# Reading an antibody interface with a Streptomyces CARDB protein

The target is a CARDB protein from Streptomyces, possibly a single domain of it.

Target sequence: MSEPTREATDQRWCEKVTVSFRNTGGSAVRSGTVTLGTHIIGALGIDWATIDSKRDLPVPIAAGAGSTKTWTVCVDDWRVPLGMHIETRDVSVQWK

The site combines a strand running from Trp48 to Asp52, a short helix of Asp77, Trp78 and Arg79, and nearby loops that include Arg12, Trp13 and Asp76. The binder is an antibody Fv.

Starting sequences: VH: EVTLKESGPALVKPTQTLTLTCTFSGFSLSISGVAVGWIRQPPGKALEWLANIQSNDKKSYNPSLKNRLTISKDTSKNQVVLTMTNMDPVDTATYYCARPDFRPLDVWGQGTMVTVSS VL: DIQMTQSPSSLSASVGDRVTITCLASEDIRKNLAWYQQKPGKAPKLLIYAASRLQSGVPSRFSGSGSGTDYTLTISSLQPEDFATYYCQQSETSRFTFGGGTKVEIK

Backbone model:
């Protein structure tokens, strides 16, 4: 996996997140779940909370192959008062 | 400076509809990223979340009570209204409004006691 | 929905005691857990949010810890004003759920 790249939207509680996946195993990956951790960032860069969201892994991924997926990731708007923003930094994958 | 206050009847008869109003100050539901919610507590029992409404009119409800609850807002009056149908004595509780945010429920109203009896 | 199991339901303690209250979530709540103190006839008061962050104005004898599904509130040296009921609450989802409460009484 690569580190996520992030693109702001006109809603401060939503951003576009691009993740690249690479199957370094010896067999194809045919199912999985991606967990994205979105941090609520306040003034002076203080990290107040993290909200997880789940997405389907973009399968199949052949052995040695990669895949790239972009999602719009949102948290509830009341979590992000004016003057705060989100940063989706955490990516973990659980595959089968 | 943020305050919320609940108002409504202290006594409701079984099967009647309860209407509660939360009047708040120090913030506005016309600004994005703001919400108001309702929580209740039967005497001597645990807290139970009921509903939230956001500035963009997005609503969420406790699924066990979803068919009985309606939440609405009047942004010009700084009010949120909760309606709960078909009241029963088990619904006797103190009802609170509060403002959810990243510190989920840091500001609460004082609460209003609602008794349901014949 | 995420169930919150709080234990014990009540406890008796003396001033100066160390008190520990636990809260178990039915699934990972990513430290999106708050602790509240409630005295009779009053609204709940936020003590701790994000599992371990102390709310402004809350005495430092209160602390929170935990991750995943297991969370703990600790009062390091119980004071007379700490006799109250304590609730945990998850905010991982927009459908908040609370623990059943822990009543802390004078021994």

All structures and outcomes here are computed predictions, untested by experiment. Binder residues carry H: for the heavy chain or L: for the light chain, target residues have no prefix, and numbering is sequential along each chain. Each design is built on the template, the best design so far, which is initially the starting Fv.

## Design 1

What does H:p.Asp101Leu + L:p.Tyr49Arg do, given that H:Asp101 in CDR-H3 grazes Trp78 and the framework residue L:Tyr49 rests against Trp48?

The pair is predicted to diminish binding greatly and is dropped. No reliable pose emerges, so this design alone cannot show which swap is responsible.

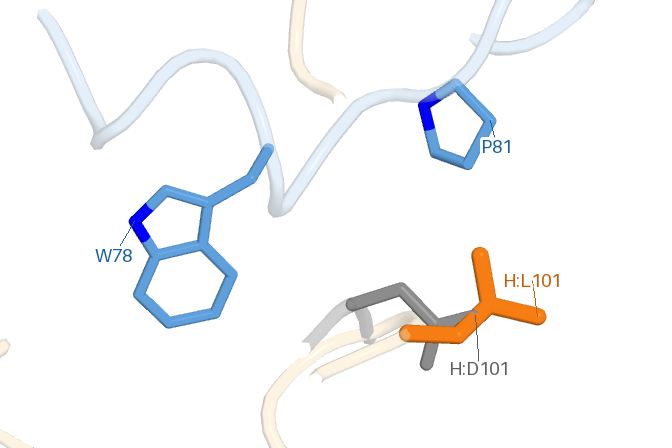
H:p.Asp101Leu laid onto the template's pose, with the old side chain gray, the new one orange, and target residues Trp78 and Pro81 blue. Dashes in these pictures mark polar contacts in a single prediction; some don't hold up in repeat predictions, and the text doesn't count them.

## Design 2

L:Phe96 in CDR-L3 lies against Trp78. What follows from L:p.Phe96Tyr?

The modelled interface deteriorates sharply, and the template stands. The complex cannot be placed with confidence. Tyrosine adds only a hydroxyl, which suggests that this spot lacks room or a partner for a polar group.

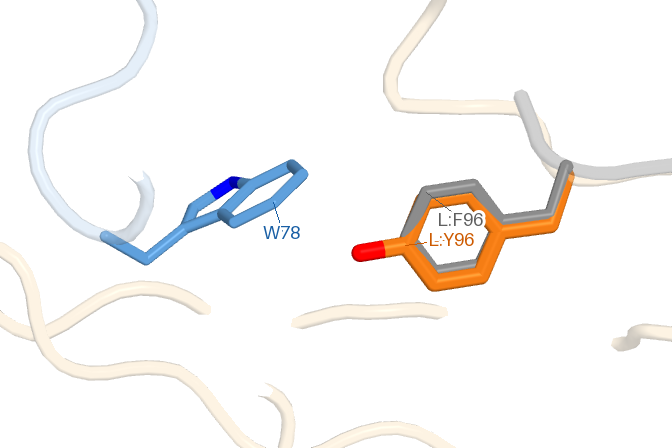
L:p.Phe96Tyr beside Trp78, laid onto the template's pose.

## Design 3

H:Pro100 in CDR-H3 also contacts Trp78. How does H:p.Pro100Tyr fare?

The calculation strongly disfavors it, so proline stays. There is no dependable pose to inspect, but a bulky, rigid aromatic ring may not fit here.

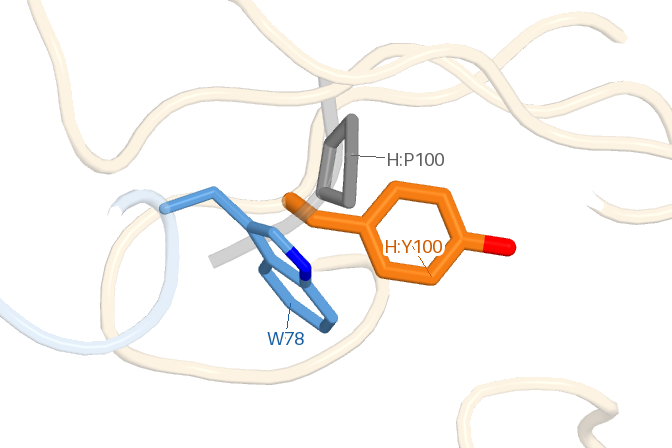
H:p.Pro100Tyr beside Trp78.

## Design 4

What happens with H:p.Val34Asp, at a CDR-H1 position that only brushes Trp78?

The predicted effect is strongly negative, and the swap is discarded. The binding pose becomes uncertain. Valine may support the loop from within, where a charge would be costly to bury.

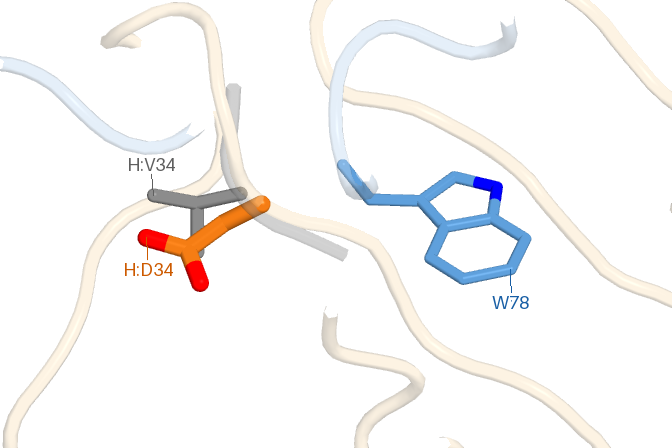
H:p.Val34Asp near Trp78.

## Design 5

L:Tyr49 lies against Trp48. What is the effect of L:p.Tyr49Ala?

It is expected to reduce affinity greatly, so tyrosine remains. No convincing pose is found. Alanine's methyl group probably cannot replace the broad surface that an aromatic ring offers tryptophan.

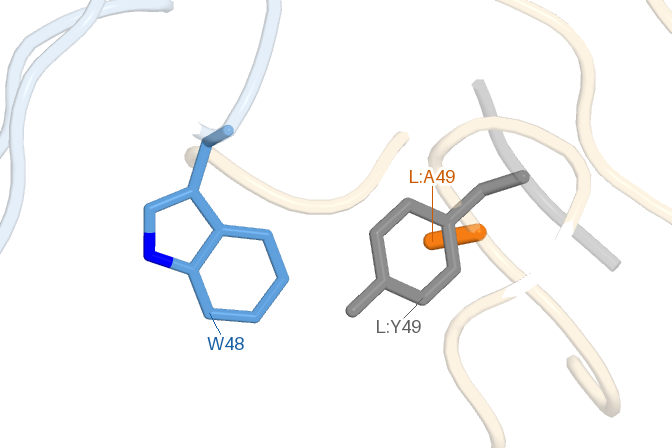
L:p.Tyr49Ala beside Trp48.

## Design 6

H:Asp101 makes only glancing contact with Trp78. What does H:p.Asp101Thr do?

This swap is predicted to boost binding and enters the template. Threonine touches Trp78 just as lightly, so contacts do not explain the gain. Removing a negative charge near an acidic part of the target may help.

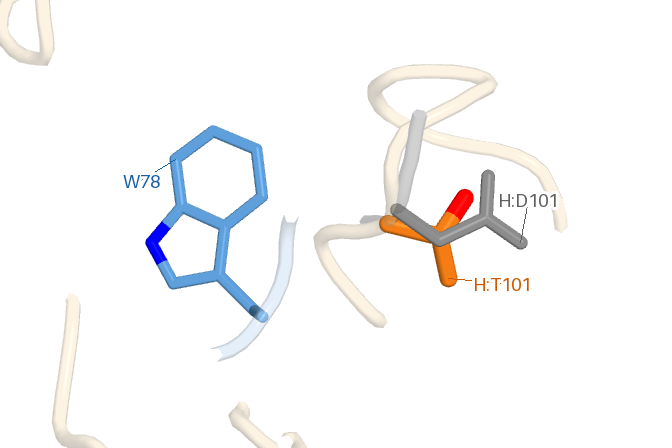
H:p.Asp101Thr near Trp78.

## Design 7

H:Val34 now grazes Asp77, while H:Gln54 in CDR-H2 hydrogen-bonds to Asp77 and lies against it and Trp78. How does H:p.Val34Thr + H:p.Gln54Asp compare?

The modelled interface improves, and both swaps are kept. H:Thr34 brushes Asp77 and Trp78, and H:Asp54 sits against Asp77 despite their like charges. Elsewhere, H:Ile31 gains contact with Leu82, while H:Asn56 meets Trp13 and hydrogen-bonds to Asp77. These additions may outweigh the repulsion, though neither swap can be credited alone.

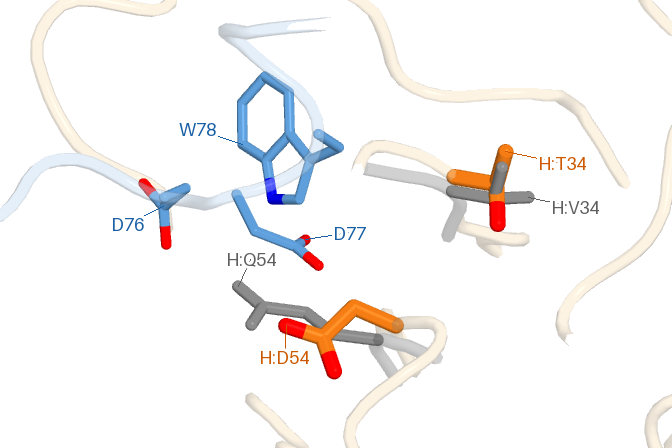
H:p.Val34Thr + H:p.Gln54Asp with Asp76, Asp77 and Trp78.

## Design 8

H:Pro104 in CDR-H3 has no lasting target contact. L:Glu92 in CDR-L3 hydrogen-bonds to the backbone of Asp52, close to that residue's negative charge. What comes of H:p.Pro104Ser + L:p.Glu92Asn?

The predicted effect is positive, making this the template. H:Ser104 also lacks a stable target contact, and L:Asn92 skims Ile51 and Arg79. Relief of charge repulsion is plausible, but altered CDR-H3 flexibility could also contribute.

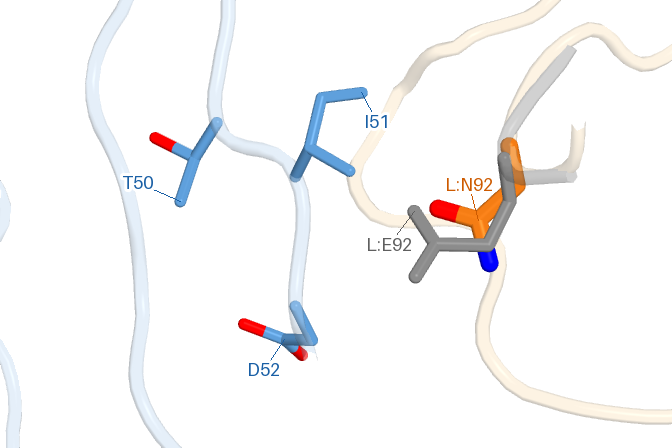
L:p.Glu92Asn with Thr50, Ile51 and Asp52.

## Design 9

H:Asp54 sits against Asp77, and L:Asn32 in CDR-L1 hydrogen-bonds to the Thr50 backbone. What does H:p.Asp54Leu + L:p.Asn32Met bring?

The pair is heavily disfavored by the calculation and is set aside. It yields no trustworthy pose. Methionine cannot reproduce asparagine's hydrogen bond, and leucine may suit its polar surroundings poorly; either could matter.

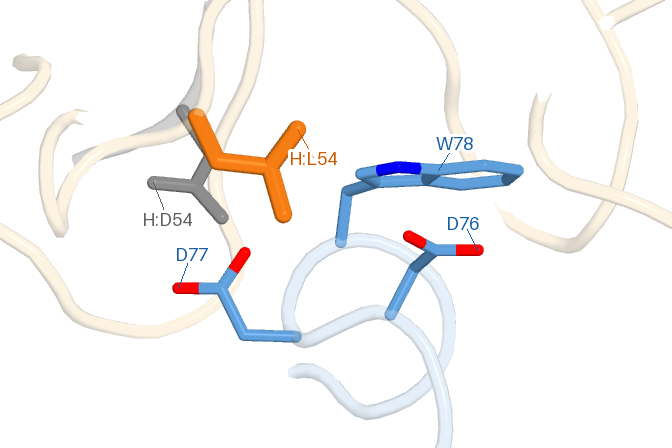
H:p.Asp54Leu laid onto the template's pose, with Asp76, Asp77 and Trp78.

## Design 10

With L:Tyr49 still against Trp48, what does L:p.Tyr49Arg do alone?

It is predicted to diminish binding severely, leaving the template unchanged. Arginine finds no consistent target partner, and H:Ser32 loses contact with Trp13. New backbone hydrogen bonds, from H:Phe102 to Trp78 and L:Thr93 to Arg79, apparently cannot compensate. As with alanine, the missing aromatic contact is the likely cause.

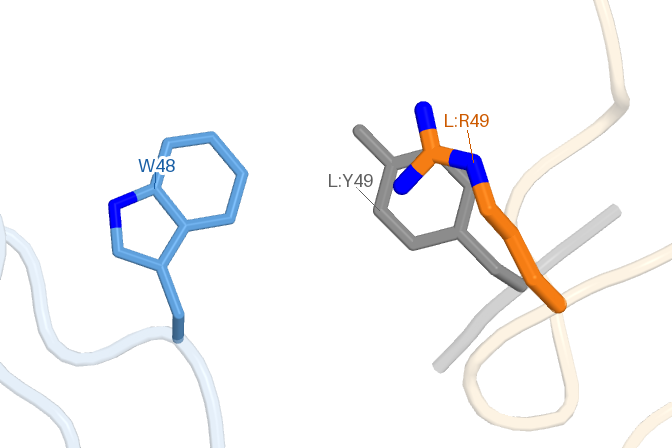
L:p.Tyr49Arg near Trp48.

## Design 11

H:Pro100 contacts Trp78, and L:Ser91 in CDR-L3 hydrogen-bonds through its backbone to Arg79. What results from H:p.Pro100Ile + L:p.Ser91Tyr?

Together they are expected to enhance affinity, and both join the template. Each new side chain lies against Trp78, and L:Tyr91 keeps the Arg79 bond. Backbone hydrogen bonds form from H:Phe102 to Trp78 and L:Asn92 to Arg79, while that from H:Gly33 to Asp77 disappears. Fuller enclosure of Trp78 probably explains the joint gain.

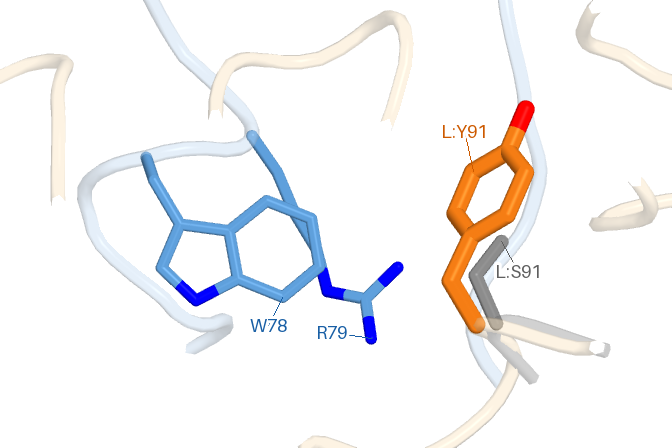
L:p.Ser91Tyr with Trp78 and Arg79.

## Design 12

L:Asn32 hydrogen-bonds to the Thr50 backbone, and the backbone of L:Asn92 bonds to Arg79. How does L:p.Asn32Gln + L:p.Asn92Glu perform?

The modelled interface deteriorates, so both asparagines stay. Both new residues contact Ile51, but L:Gln32 loses the Thr50 bond. L:Glu92 keeps the Arg79 bond and adds one to the Asp52 backbone, bringing like charges together. The lost bond, the repulsion or both may be responsible.

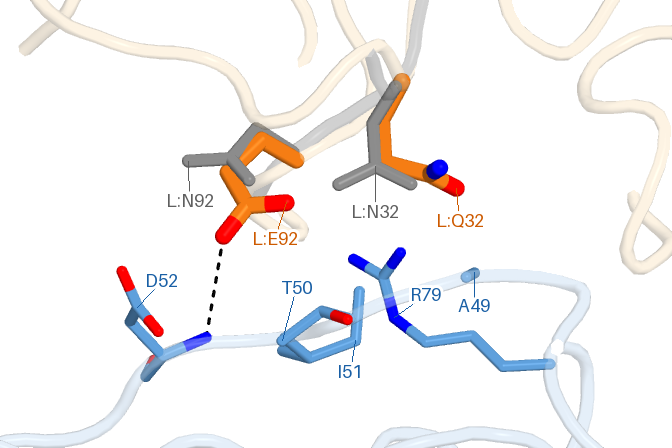
L:p.Asn32Gln + L:p.Asn92Glu with Thr50, Ile51, Asp52 and Arg79.

## Design 13

H:Ile100 rests against Trp78. What about H:p.Ile100Met?

Predicted binding is essentially unchanged, and the template keeps isoleucine. Methionine also contacts Trp78. The position seems to accept moderately sized nonpolar side chains, whereas tyrosine fared badly on the starting template.

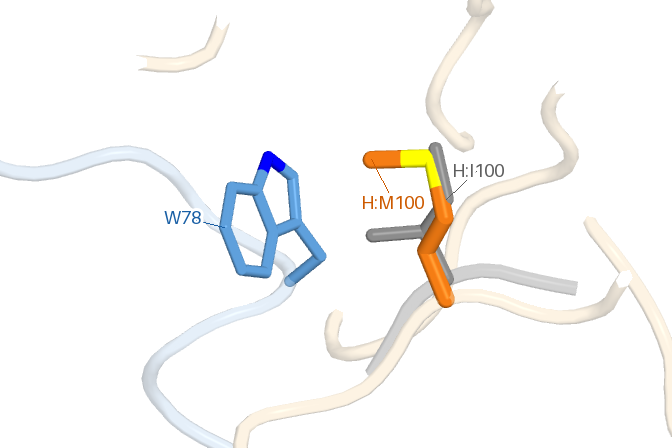
H:p.Ile100Met beside Trp78.

## Design 14

H:Gly33 in CDR-H1 lightly touches Arg12, Asp77, Trp78, Val80 and Pro81, while L:Tyr91 contacts Trp78 and bonds to Arg79. What follows from H:p.Gly33Leu + L:p.Tyr91Val?

The predicted effect is negative, and neither swap is kept. H:Leu33 meets Trp13 and Asp77; L:Val91 keeps the Arg79 bond but loses Trp78. H:Ser32 gives up its Arg12 hydrogen bond and Trp13 contact, and L:Asn92 its Arg79 bond. Leucine may crowd its neighbor, and valine may be too short to cover Trp78.

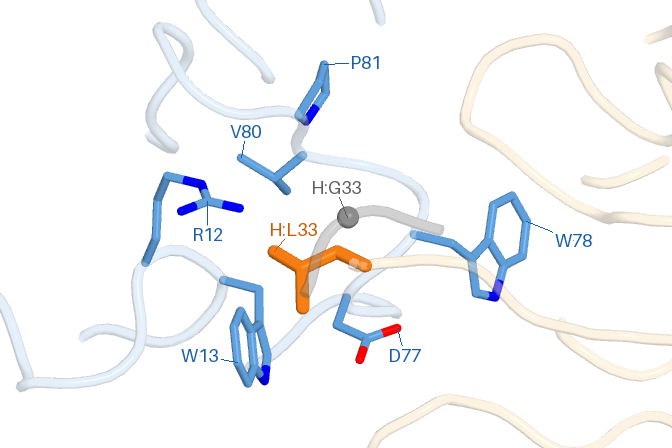
H:p.Gly33Leu with Arg12, Trp13, Asp77 and Trp78.

## Design 15

L:Thr93 in CDR-L3 just reaches Arg79. What is the effect of L:p.Thr93Ser?

The calculation is about neutral, so threonine stays. Serine makes the same marginal contact, suggesting that threonine's methyl group contributes little.

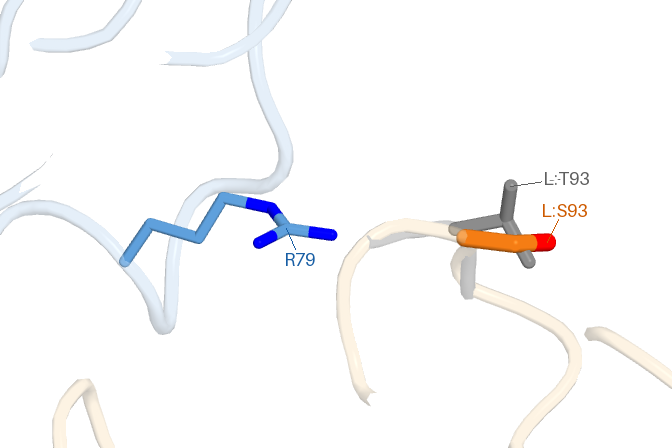
L:p.Thr93Ser near Arg79.

## Design 16

L:Arg30 in CDR-L1 lies against Thr50 and Asp52, forming a salt bridge with the latter. How does L:p.Arg30Lys compare?

Expected affinity stays about level, and arginine is retained. Lysine reproduces these contacts, so a long, positively charged side chain of either kind seems to serve.

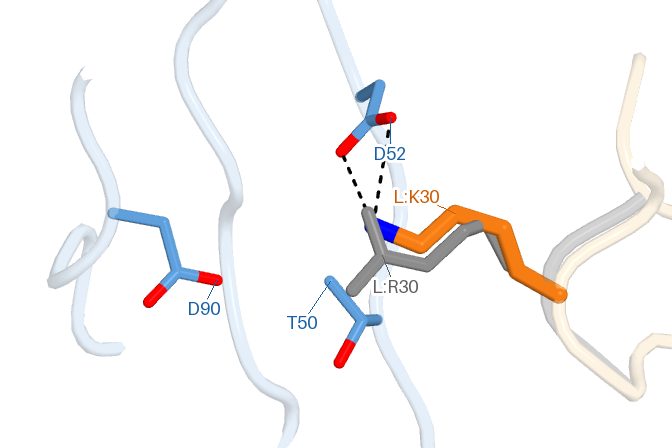
L:p.Arg30Lys with Thr50, Asp52 and Asp90.

## Design 17

The backbone of L:Asn92 bonds to Arg79, while L:Ser94 in CDR-L3 grazes Asp76, Trp78 and Arg79. What does L:p.Asn92Met + L:p.Ser94Arg do?

This combination is expected to reduce affinity and is dropped. L:Met92 keeps the backbone bond and contacts Ile51 and Asp52, while L:Arg94 forms a salt bridge with Asp76. These seemingly helpful contacts do not explain the decline.

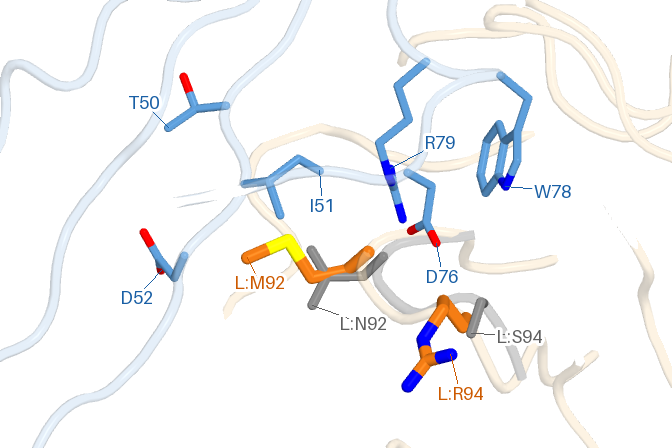
L:p.Asn92Met + L:p.Ser94Arg with Ile51, Asp52, Asp76 and Arg79.

## Design 18

H:Phe102 in CDR-H3 contacts Trp48, Arg79, Pro81 and Met84, and its backbone bonds to that of Trp78. L:Asn32 bonds to the Thr50 backbone. What comes of H:p.Phe102Val + L:p.Asn32His?

The pair is disfavored by the calculation, and the template holds. H:Val102 loses Trp48 and Met84 but keeps the rest. L:His32 trades the Thr50 bond for contact with Ile51, and L:Tyr49 parts from Trp48. Uncovering Trp48 and losing the hydrogen bond are both plausible costs.

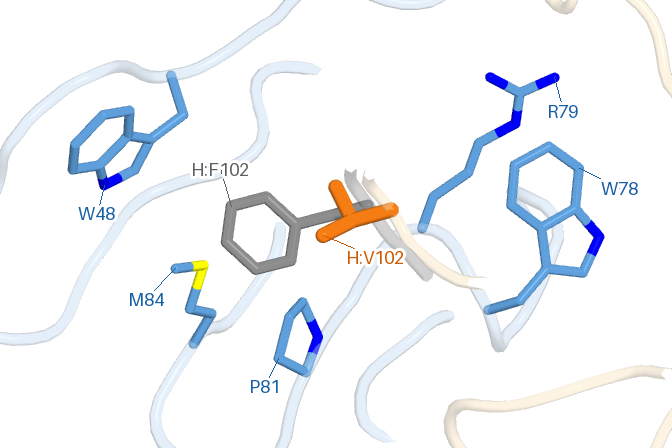
H:p.Phe102Val with Trp48, Trp78, Arg79, Pro81 and Met84.

## What the predictions favor

Design 11 is the best overall and is predicted to bind far better than the start. It carries H:p.Val34Thr + H:p.Gln54Asp + H:p.Pro100Ile + H:p.Asp101Thr + H:p.Pro104Ser + L:p.Ser91Tyr + L:p.Glu92Asn.

Final sequences: VH: EVTLKESGPALVKPTQTLTLTCTFSGFSLSISGTAVGWIRQPPGKALEWLANIDSNDKKSYNPSLKNRLTISKDTSKNQVVLTMTNMDPVDTATYYCARITFRSLDVWGQGTMVTVSS VL: DIQMTQSPSSLSASVGDRVTITCLASEDIRKNLAWYQQKPGKAPKLLIYAASRLQSGVPSRFSGSGSGTDYTLTISSLQPEDFATYYCQQYNTSRFTFGGGTKVEIK

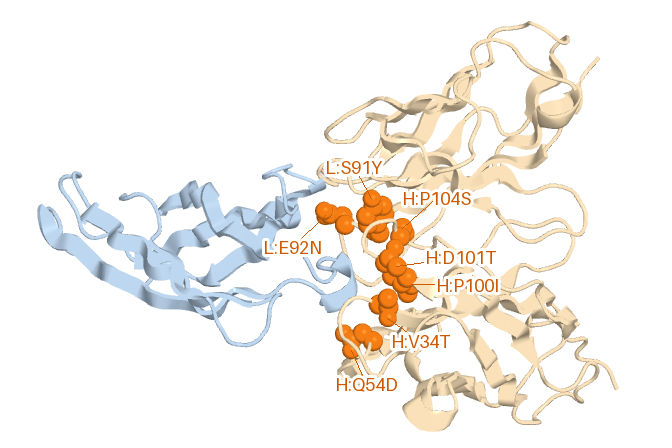
The final complex, with the target pale blue, the binder pale orange, and side chains that differ from the start as orange spheres.

The predictions favor a binder that covers Trp78 and Trp48 with closely fitting side chains. Around Trp78, that means H:Ala35, isoleucine or methionine at H:100, and the rings of L:Tyr91 and L:Phe96. At Trp48, they favor aromatic L:Tyr49 and, on less direct evidence, H:Phe102.

Polar contacts frame this core in the favored model. Arginine or lysine at L:30 pairs with Asp52, and H:Lys58 with Asp76. Small polar side chains supply hydrogen bonds: L:Asn32 to the Thr50 backbone, H:Ser32 to Arg12, and H:Ser55 and H:Asn56 to Asp77. The CDR-L3 backbone holds Arg79, and threonine is preferred over aspartate at H:101.

The calculations argue against alanine or arginine at L:49, tyrosine at L:96 or H:100, and aspartate at H:34. Replacing L:Asn32, enlarging H:Gly33 and placing glutamate at L:92 also look unfavorable, though each was seen only alongside another swap.